# Substitutions in a nanobody against a cyclic nucleotide-binding domain

The surface covered by this nanobody was a patch of strands and loops on a cyclic nucleotide-binding domain-containing protein from Bacteriovoracales. It combined a run of small, mostly polar residues with aromatic and aliphatic side chains and a few charges. Every structure and effect described here was predicted, and none rests on a binding measurement.

Target: MVTSIEEQIIDKLLRRGERITYSATSNLFYEGQIPVVAYLILSGNVHLTKNKKIKSTIGPGSLIGVKELMKNDAVEFSAVIMPETEVCFLSRSDIFDIMEERSDLSEHINQLLTA

Starting nanobody: QVQLVESGGGLVQPGGSLRLSCAASGSISSDNNYGWYRQAPGKQRELVAHILPDGTEIYADSVKGRFTISRDNAKNTVYLQMNSLKPEDTAVYYCNENEPPPADKRPRRGSGYSSWGQGTQVTVSS

This is the structural model for those sequences.
């Protein structure tokens, strides 16, 4: 569910996605959801939760839900965004556009999806 | 759109208890997130407690074991039970409500905004 992204790749993802800052706790994913976007964490943190318990905390530089987004699989954990956290979201079409560019970014993303 | 009104604040001695209430004047949704935040003079607003639609409770470390968030959907009210109060808990307490994105739709521009109440003062002093 969580993929760490190299800093130089982060900038390329930012050019394609849309940025949102959350001022209060909210949800990014619900456990068992098939995602419609993936989220790149830019600042702040996100909790992964299951059975009403926090299982892990995810910081900046992580892309969450990208494998599930591209494979139409359900996420195992809910993702709860903490106050003053900024994310960048990317749709399936954004990821496809990146993969069609046949660039260093497209190869990196393809390797993440096949691992 | 939901309007939020906080109540239950006041002056209390250290070690005392207060129960804050947040009444929603519109429709309250079991699918929405509700929480309590506080702001002390000269400080930024900080999370105190939040309750998610599935009943998951998130607490700031400074209040764990002393504060309890709860929700009564029949009364359209969210509560914060505050026990073992300390002077450091002195702040204006704000109720928050936000609507998370639907599971089948992408986030829209403006996602991440929420509704805030006007606040209720809590003062813990001997």
């Amino acid at each position: 569910m969580v993929t760490s992204i190299e800093e130089q790749i982060i900038d390329k993802l930012l050019r394609r996605g849309e940025r949102i800052t959350y001022s209060a706790t909210s949800n990014l994913f619900y456990e068992g959801q098939i995602p419609v976007v993936a989220y790149l964490i830019l600042s702040g943190n996100v909790h992964l939760t299951k059975n009403k318990k926090i299982k892990s905390t995810i910081g900046p530089g992580s892309l969450i839900g990208v494998k599930e987004l591209m494979k139409n699989d359900a996420v195992e954990f809910s993702a709860v965004i903490m106050p003053e956290t900024e994310v960048c979201f990317l749709s399936r079409s954004d990821i496809f556009d990146i993969m069609e560019e046949r660039s260093d970014l497209s190869e990196h993303i393809n390797q993440l999806l096949t691992a | 759109q939901v309007q939020l009104v906080e109540s239950g604040g006041g002056l209390v001695q250290p070690g005392g208890s207060l129960r804050l209430s947040c009444a929603a004047s519109g429709s309250i949704s079991s699918d929405n997130n509700y929480g309590w935040y506080r702001q002390a003079p000269g400080k930024q607003r900080e999370l105190v407690a939040h309750i998610l639609p599935d009943g998951t409770e998130i607490y700031a470390d400074s209040v764990k074991g002393r504060f309890t968030i709860s929700r009564d959907n029949a009364k359209n009210t969210v509560y914060l039970q505050m026990n073992s109060l300390k002077p450091e808990d002195t702040a204006v307490y704000y109720c928050n409500e936000n609507e998370p994105p639907p599971a089948d739709k992408r986030p829209r521009r403006g996602s991440g905004y929420s509704s805030w109440g006007q606040g209720t003062q809590v003062t813990v002093s001997s």

Numbering is sequential along each chain, with no antibody scheme applied. Initially, the binder's N33, Y37, H50 and N98 hydrogen-bonded to the target's T25–N27 stretch. CDR2 lay against target K52, I54, V80 and M82, while CDR3 reached Y30, Q33, E18 and a hydrophobic patch formed by V37, Y39 and F89.

Each candidate was built from and compared with the baseline, the best design up to that point. All substitutions were in the binder.

## P100L + R106K

This CDR3 pair ranked far lower than the starting design. Leucine kept the proline's contacts with target N27 and Y30 and added S26, while lysine rested against target F89 without arginine's salt bridge to E18. Binder N33 also lost its hydrogen bond to target S26. Replacing proline may have loosened the loop, but the two effects could not be separated.

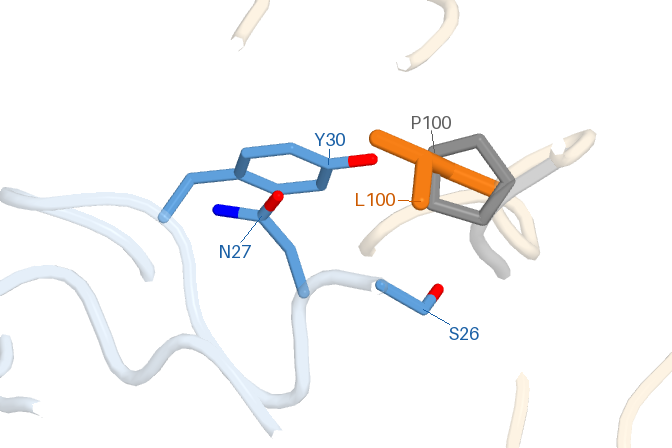
P100L beside target S26, N27 and Y30, with the old side chain gray, the new one orange and target residues blue. Only one of the repeated predictions is pictured each time, with dashes for its possible hydrogen bonds; the discussion ignores those that don't recur across predictions.

## H50K + P107A + S114I

The model judged this candidate much less likely to bind and could not place it reliably. H50 had hydrogen-bonded to the backbone of target T25, P107 had lain against the hydrophobic patch, and S114 had only grazed the target. Losing either of the first two interactions could have been costly.

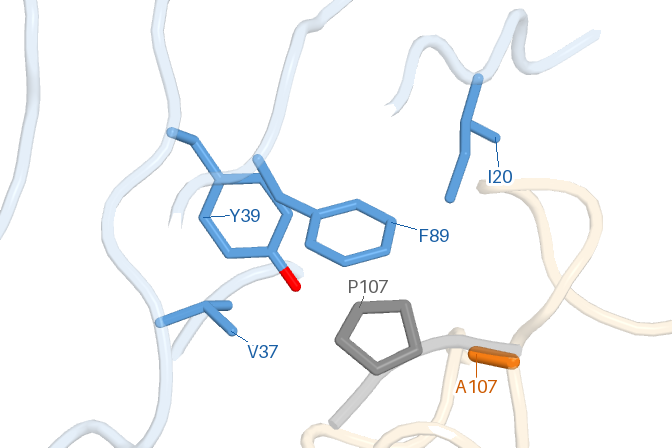
P107A overlaid on the earlier design's pose, with target I20, V37, Y39 and F89.

## N33Q

Lengthening this CDR1 side chain by one methylene was predicted to be damaging. Asparagine had hydrogen-bonded to target S26 and N27, whereas glutamine reached only N27. Binder N98 also lost its bond to target S26, and binder R106 its salt bridge. With the amide unchanged, the likely problem was its reach.

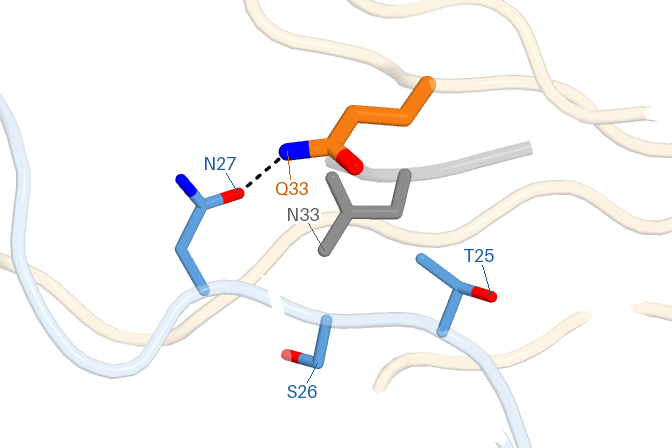
N33Q beside target T25, S26 and N27.

## N98T + R106V

Together these substitutions ranked worse. The shorter threonine only brushed the target, giving up asparagine's hydrogen bonds to S26 and the T25 backbone. Valine traded the salt bridge to target E18 for nonpolar contact with V37 and F89. Binder N33 again lost target S26, suggesting a disturbed polar network.

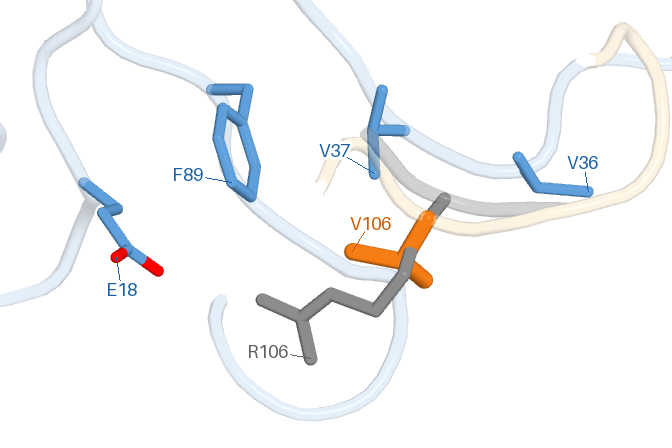
R106V with target E18, V36, V37 and F89.

## P53N

This CDR2 substitution ranked higher and became the baseline. Proline had made only glancing contact with target N27, whereas asparagine hydrogen-bonded to target Y30. Proline's side chain cannot form such a bond, so the new amide plausibly explained the gain, even though binder P100 lost contact with the same tyrosine.

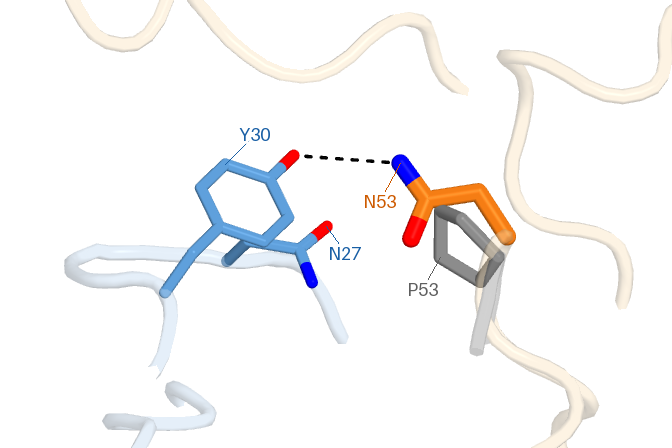
P53N beside target N27 and Y30.

## P107F + S114L

This pair ranked far below the new baseline, and its position on the target was uncertain. P107 had nestled against target I20, V37, Y39 and F89, while S114 was peripheral. Phenylalanine suits hydrophobic surroundings, but it may have been too bulky here or failed to hold the loop's shape. Leucine could also have contributed.

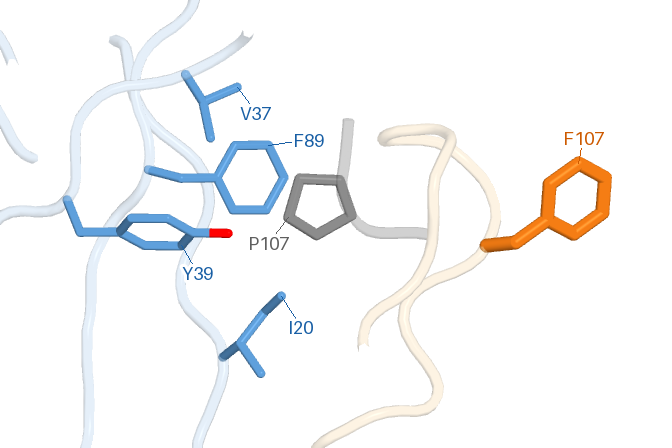
P107F superimposed on the earlier design's pose, with target I20, V37, Y39 and F89.

## N98Y

On its own, N98Y was predicted to be severely damaging. No dependable complex emerged, so tyrosine's contacts were unknown. Asparagine had bonded to target S26 and the T25 backbone, and a large ring probably could not reproduce that close polar fit.

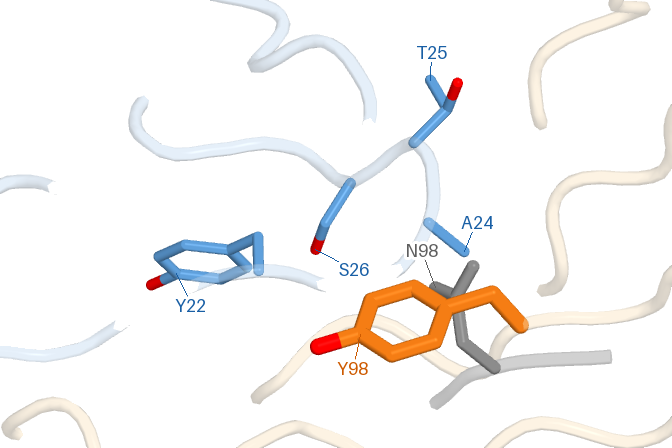
N98Y placed on the earlier design's pose, with target Y22, A24, T25 and S26.

## T56Q

The ranking fell sharply with T56Q. Glutamine kept threonine's contact with target K52 and added a hydrogen bond to target T49, so the contacts did not explain the result. An extra modelled hydrogen bond was no guarantee of a better design.

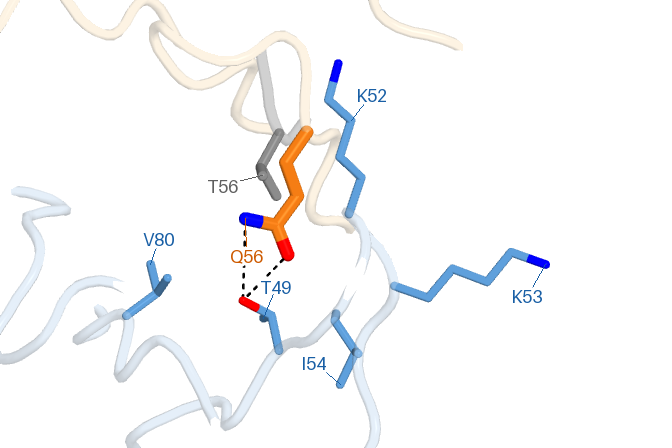
T56Q among target T49, K52, K53, I54 and V80.

## A103P + G112L

These CDR3 substitutions were predicted to be advantageous, and both were carried forward. Proline preserved alanine's contacts with target Y30 and Q33, including the backbone hydrogen bond to Q33. Leucine only skimmed target Y22, while binder N53 gained a bond to target N27. Both substitutions restrict backbone freedom and may have steadied the loop, though neither was tested alone.

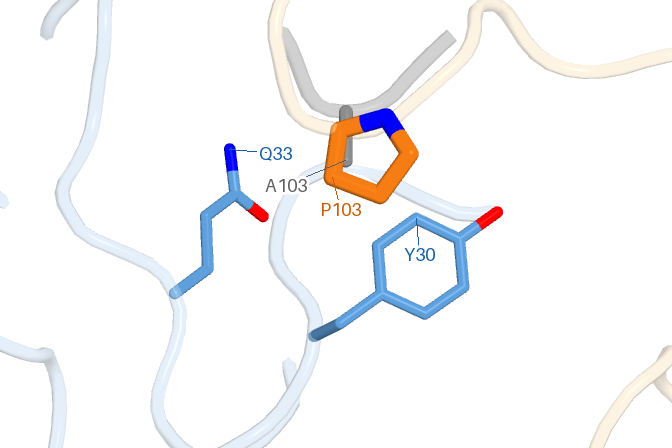
A103P beside target Y30 and Q33.

## D54Y + I58L + N96K

This triple ranked much worse, with no trustworthy binding geometry. I58 had sat against target I54 and M82, whereas binder D54 and N96 had been marginal contacts. Altered branching at 58, or larger side chains at the other two sites, may have spoiled the fit.

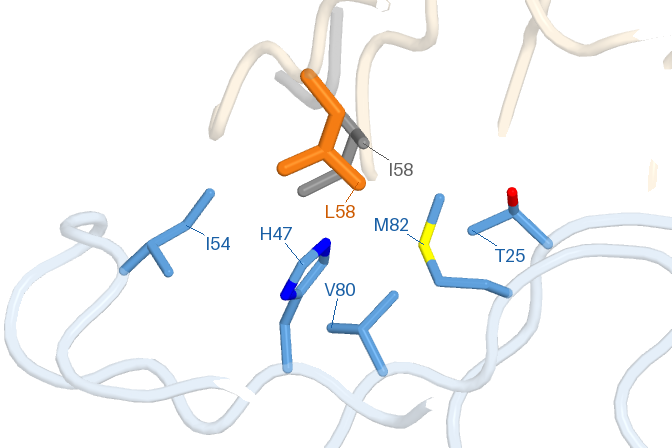
I58L overlaid on the earlier design's pose, with target T25, H47, I54, V80 and M82.

## T56V + R106M + S111G

By the model, this candidate was more likely to bind, and all three substitutions entered the baseline. Valine, similar in shape to threonine, kept the contact with target K52. Methionine exchanged the salt bridge to target E18 for contact with V37 and F89, and glycine lightly touched target I20. Elsewhere, binder I58 gained target V80 and binder L112 gained target S26.

Better nonpolar packing may have helped, but R106V had reached the same two residues in a lower-ranked candidate, so those contacts alone did not ensure a gain. In the new baseline, binder R109 paired with target E18.

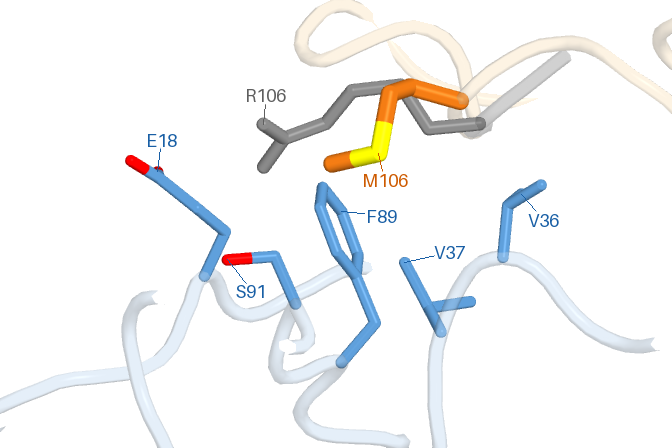
R106M with target E18, V36, V37, F89 and S91.

## N53D + P107D + R109K

This combination ranked lower. Aspartate at 53 kept the hydrogen bond to target Y30 but lost N27. Aspartate at 107 no longer held the hydrophobic patch, a poor setting for a charge, and lysine did not sustain arginine's salt bridge to target E18. Any of these losses could have mattered.

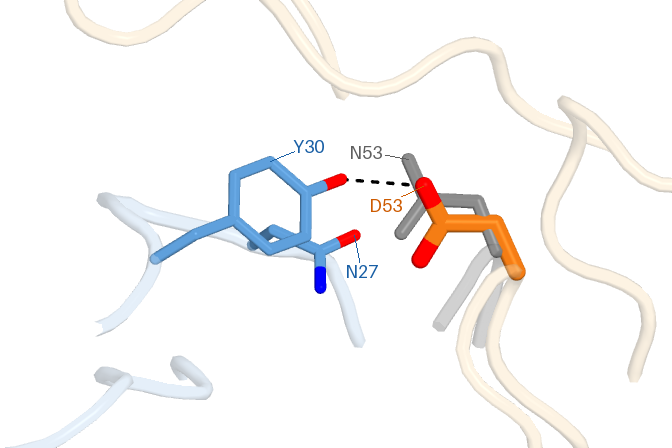
N53D beside target N27 and Y30.

## H50L + N96V

The prediction for this pair was strongly unfavorable. Leucine retained histidine's contact with target T25 and added M82, while valine lost asparagine's faint contact with target A24. CDR2 gained contacts around target T49, K53 and I54, but binder N53 lost both hydrogen bonds and binder N33 lost target S26. The binder may have shifted at the expense of its polar contacts.

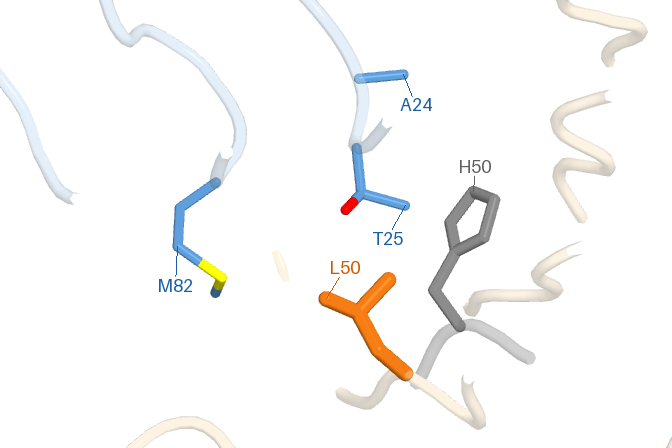
H50L with target A24, T25 and M82.

## I58P + N96S + D104S

These three substitutions ranked far worse. Isoleucine had fitted against target I54, V80 and M82, whereas proline made only slight contacts, a plausible source of the decline. S96 had no consistent partner, and S104, like the aspartate, merely brushed target V36. Binder N33 lost its bond to target S26 here too.

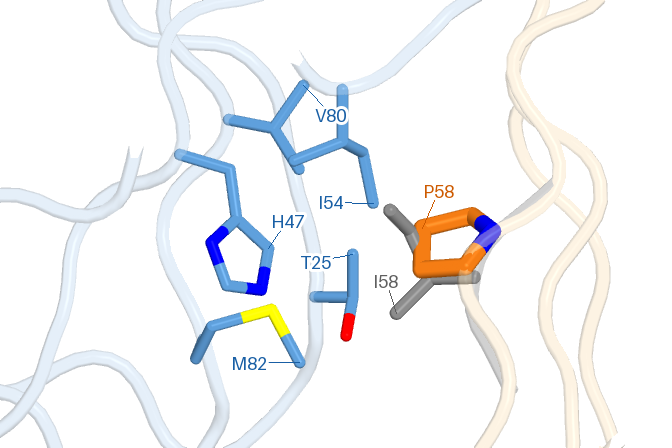
I58P among target T25, H47, I54, V80 and M82.

## V56I + P107K

The model placed this candidate well below the baseline. Isoleucine added target T49 to valine's contact with K52. Lysine kept only F89 of the proline's target partners, losing V37 and Y39, and binder N33 and N53 each lost a hydrogen bond. A flexible, charged side chain probably suited the hydrophobic patch poorly, though the extra bulk at 56 may also have hurt.

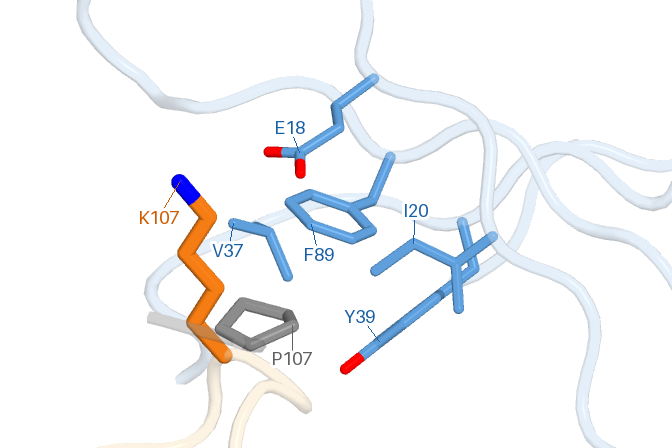
P107K with target E18, I20, V37, Y39 and F89.

## The resulting design

The best design carried P53N + T56V + A103P + R106M + S111G + G112L. It ranked far higher than the starting nanobody, and its interface was predicted with confidence.

Final nanobody: QVQLVESGGGLVQPGGSLRLSCAASGSISSDNNYGWYRQAPGKQRELVAHILNDGVEIYADSVKGRFTISRDNAKNTVYLQMNSLKPEDTAVYYCNENEPPPPDKMPRRGGLYSSWGQGTQVTVSS

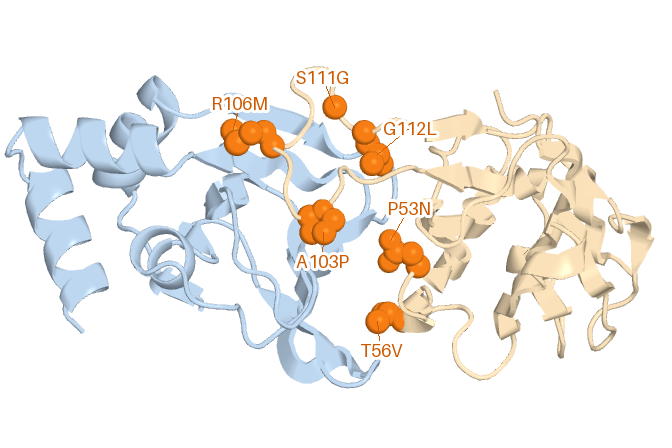
The whole final complex, with the target pale blue, the binder pale orange and side chains that differ from the start as orange spheres.

## What the predictions favor on this target

Along the target's T25–Y30 stretch, the predictions favored short amides at binder positions 33, 53 and 98. N33Q and N98Y each ranked worse alone, and loss of the bond between binder N33 and target S26 recurred among lower-ranked candidates. Binder Y37, L47 and H50 supported this region through target A24, T25 and P83.

The nonpolar surfaces were best matched by binder L52 and I58 near target V80, and by binder M106 and P107 against target V37 and F89. Every candidate replacing P107 ranked lower, although each carried other substitutions. At 56, the favored designs had compact threonine or valine beside target K52.

Around these sites, the best design placed P100 against target N27, P103 against Y30 and Q33, L112 against Y22, A24 and S26, and R109 opposite E18. Overall, the predictions argued against longer side chains in the polar network or at 56, against charges at 107, and against gaining new contacts at the cost of the existing hydrogen bonds.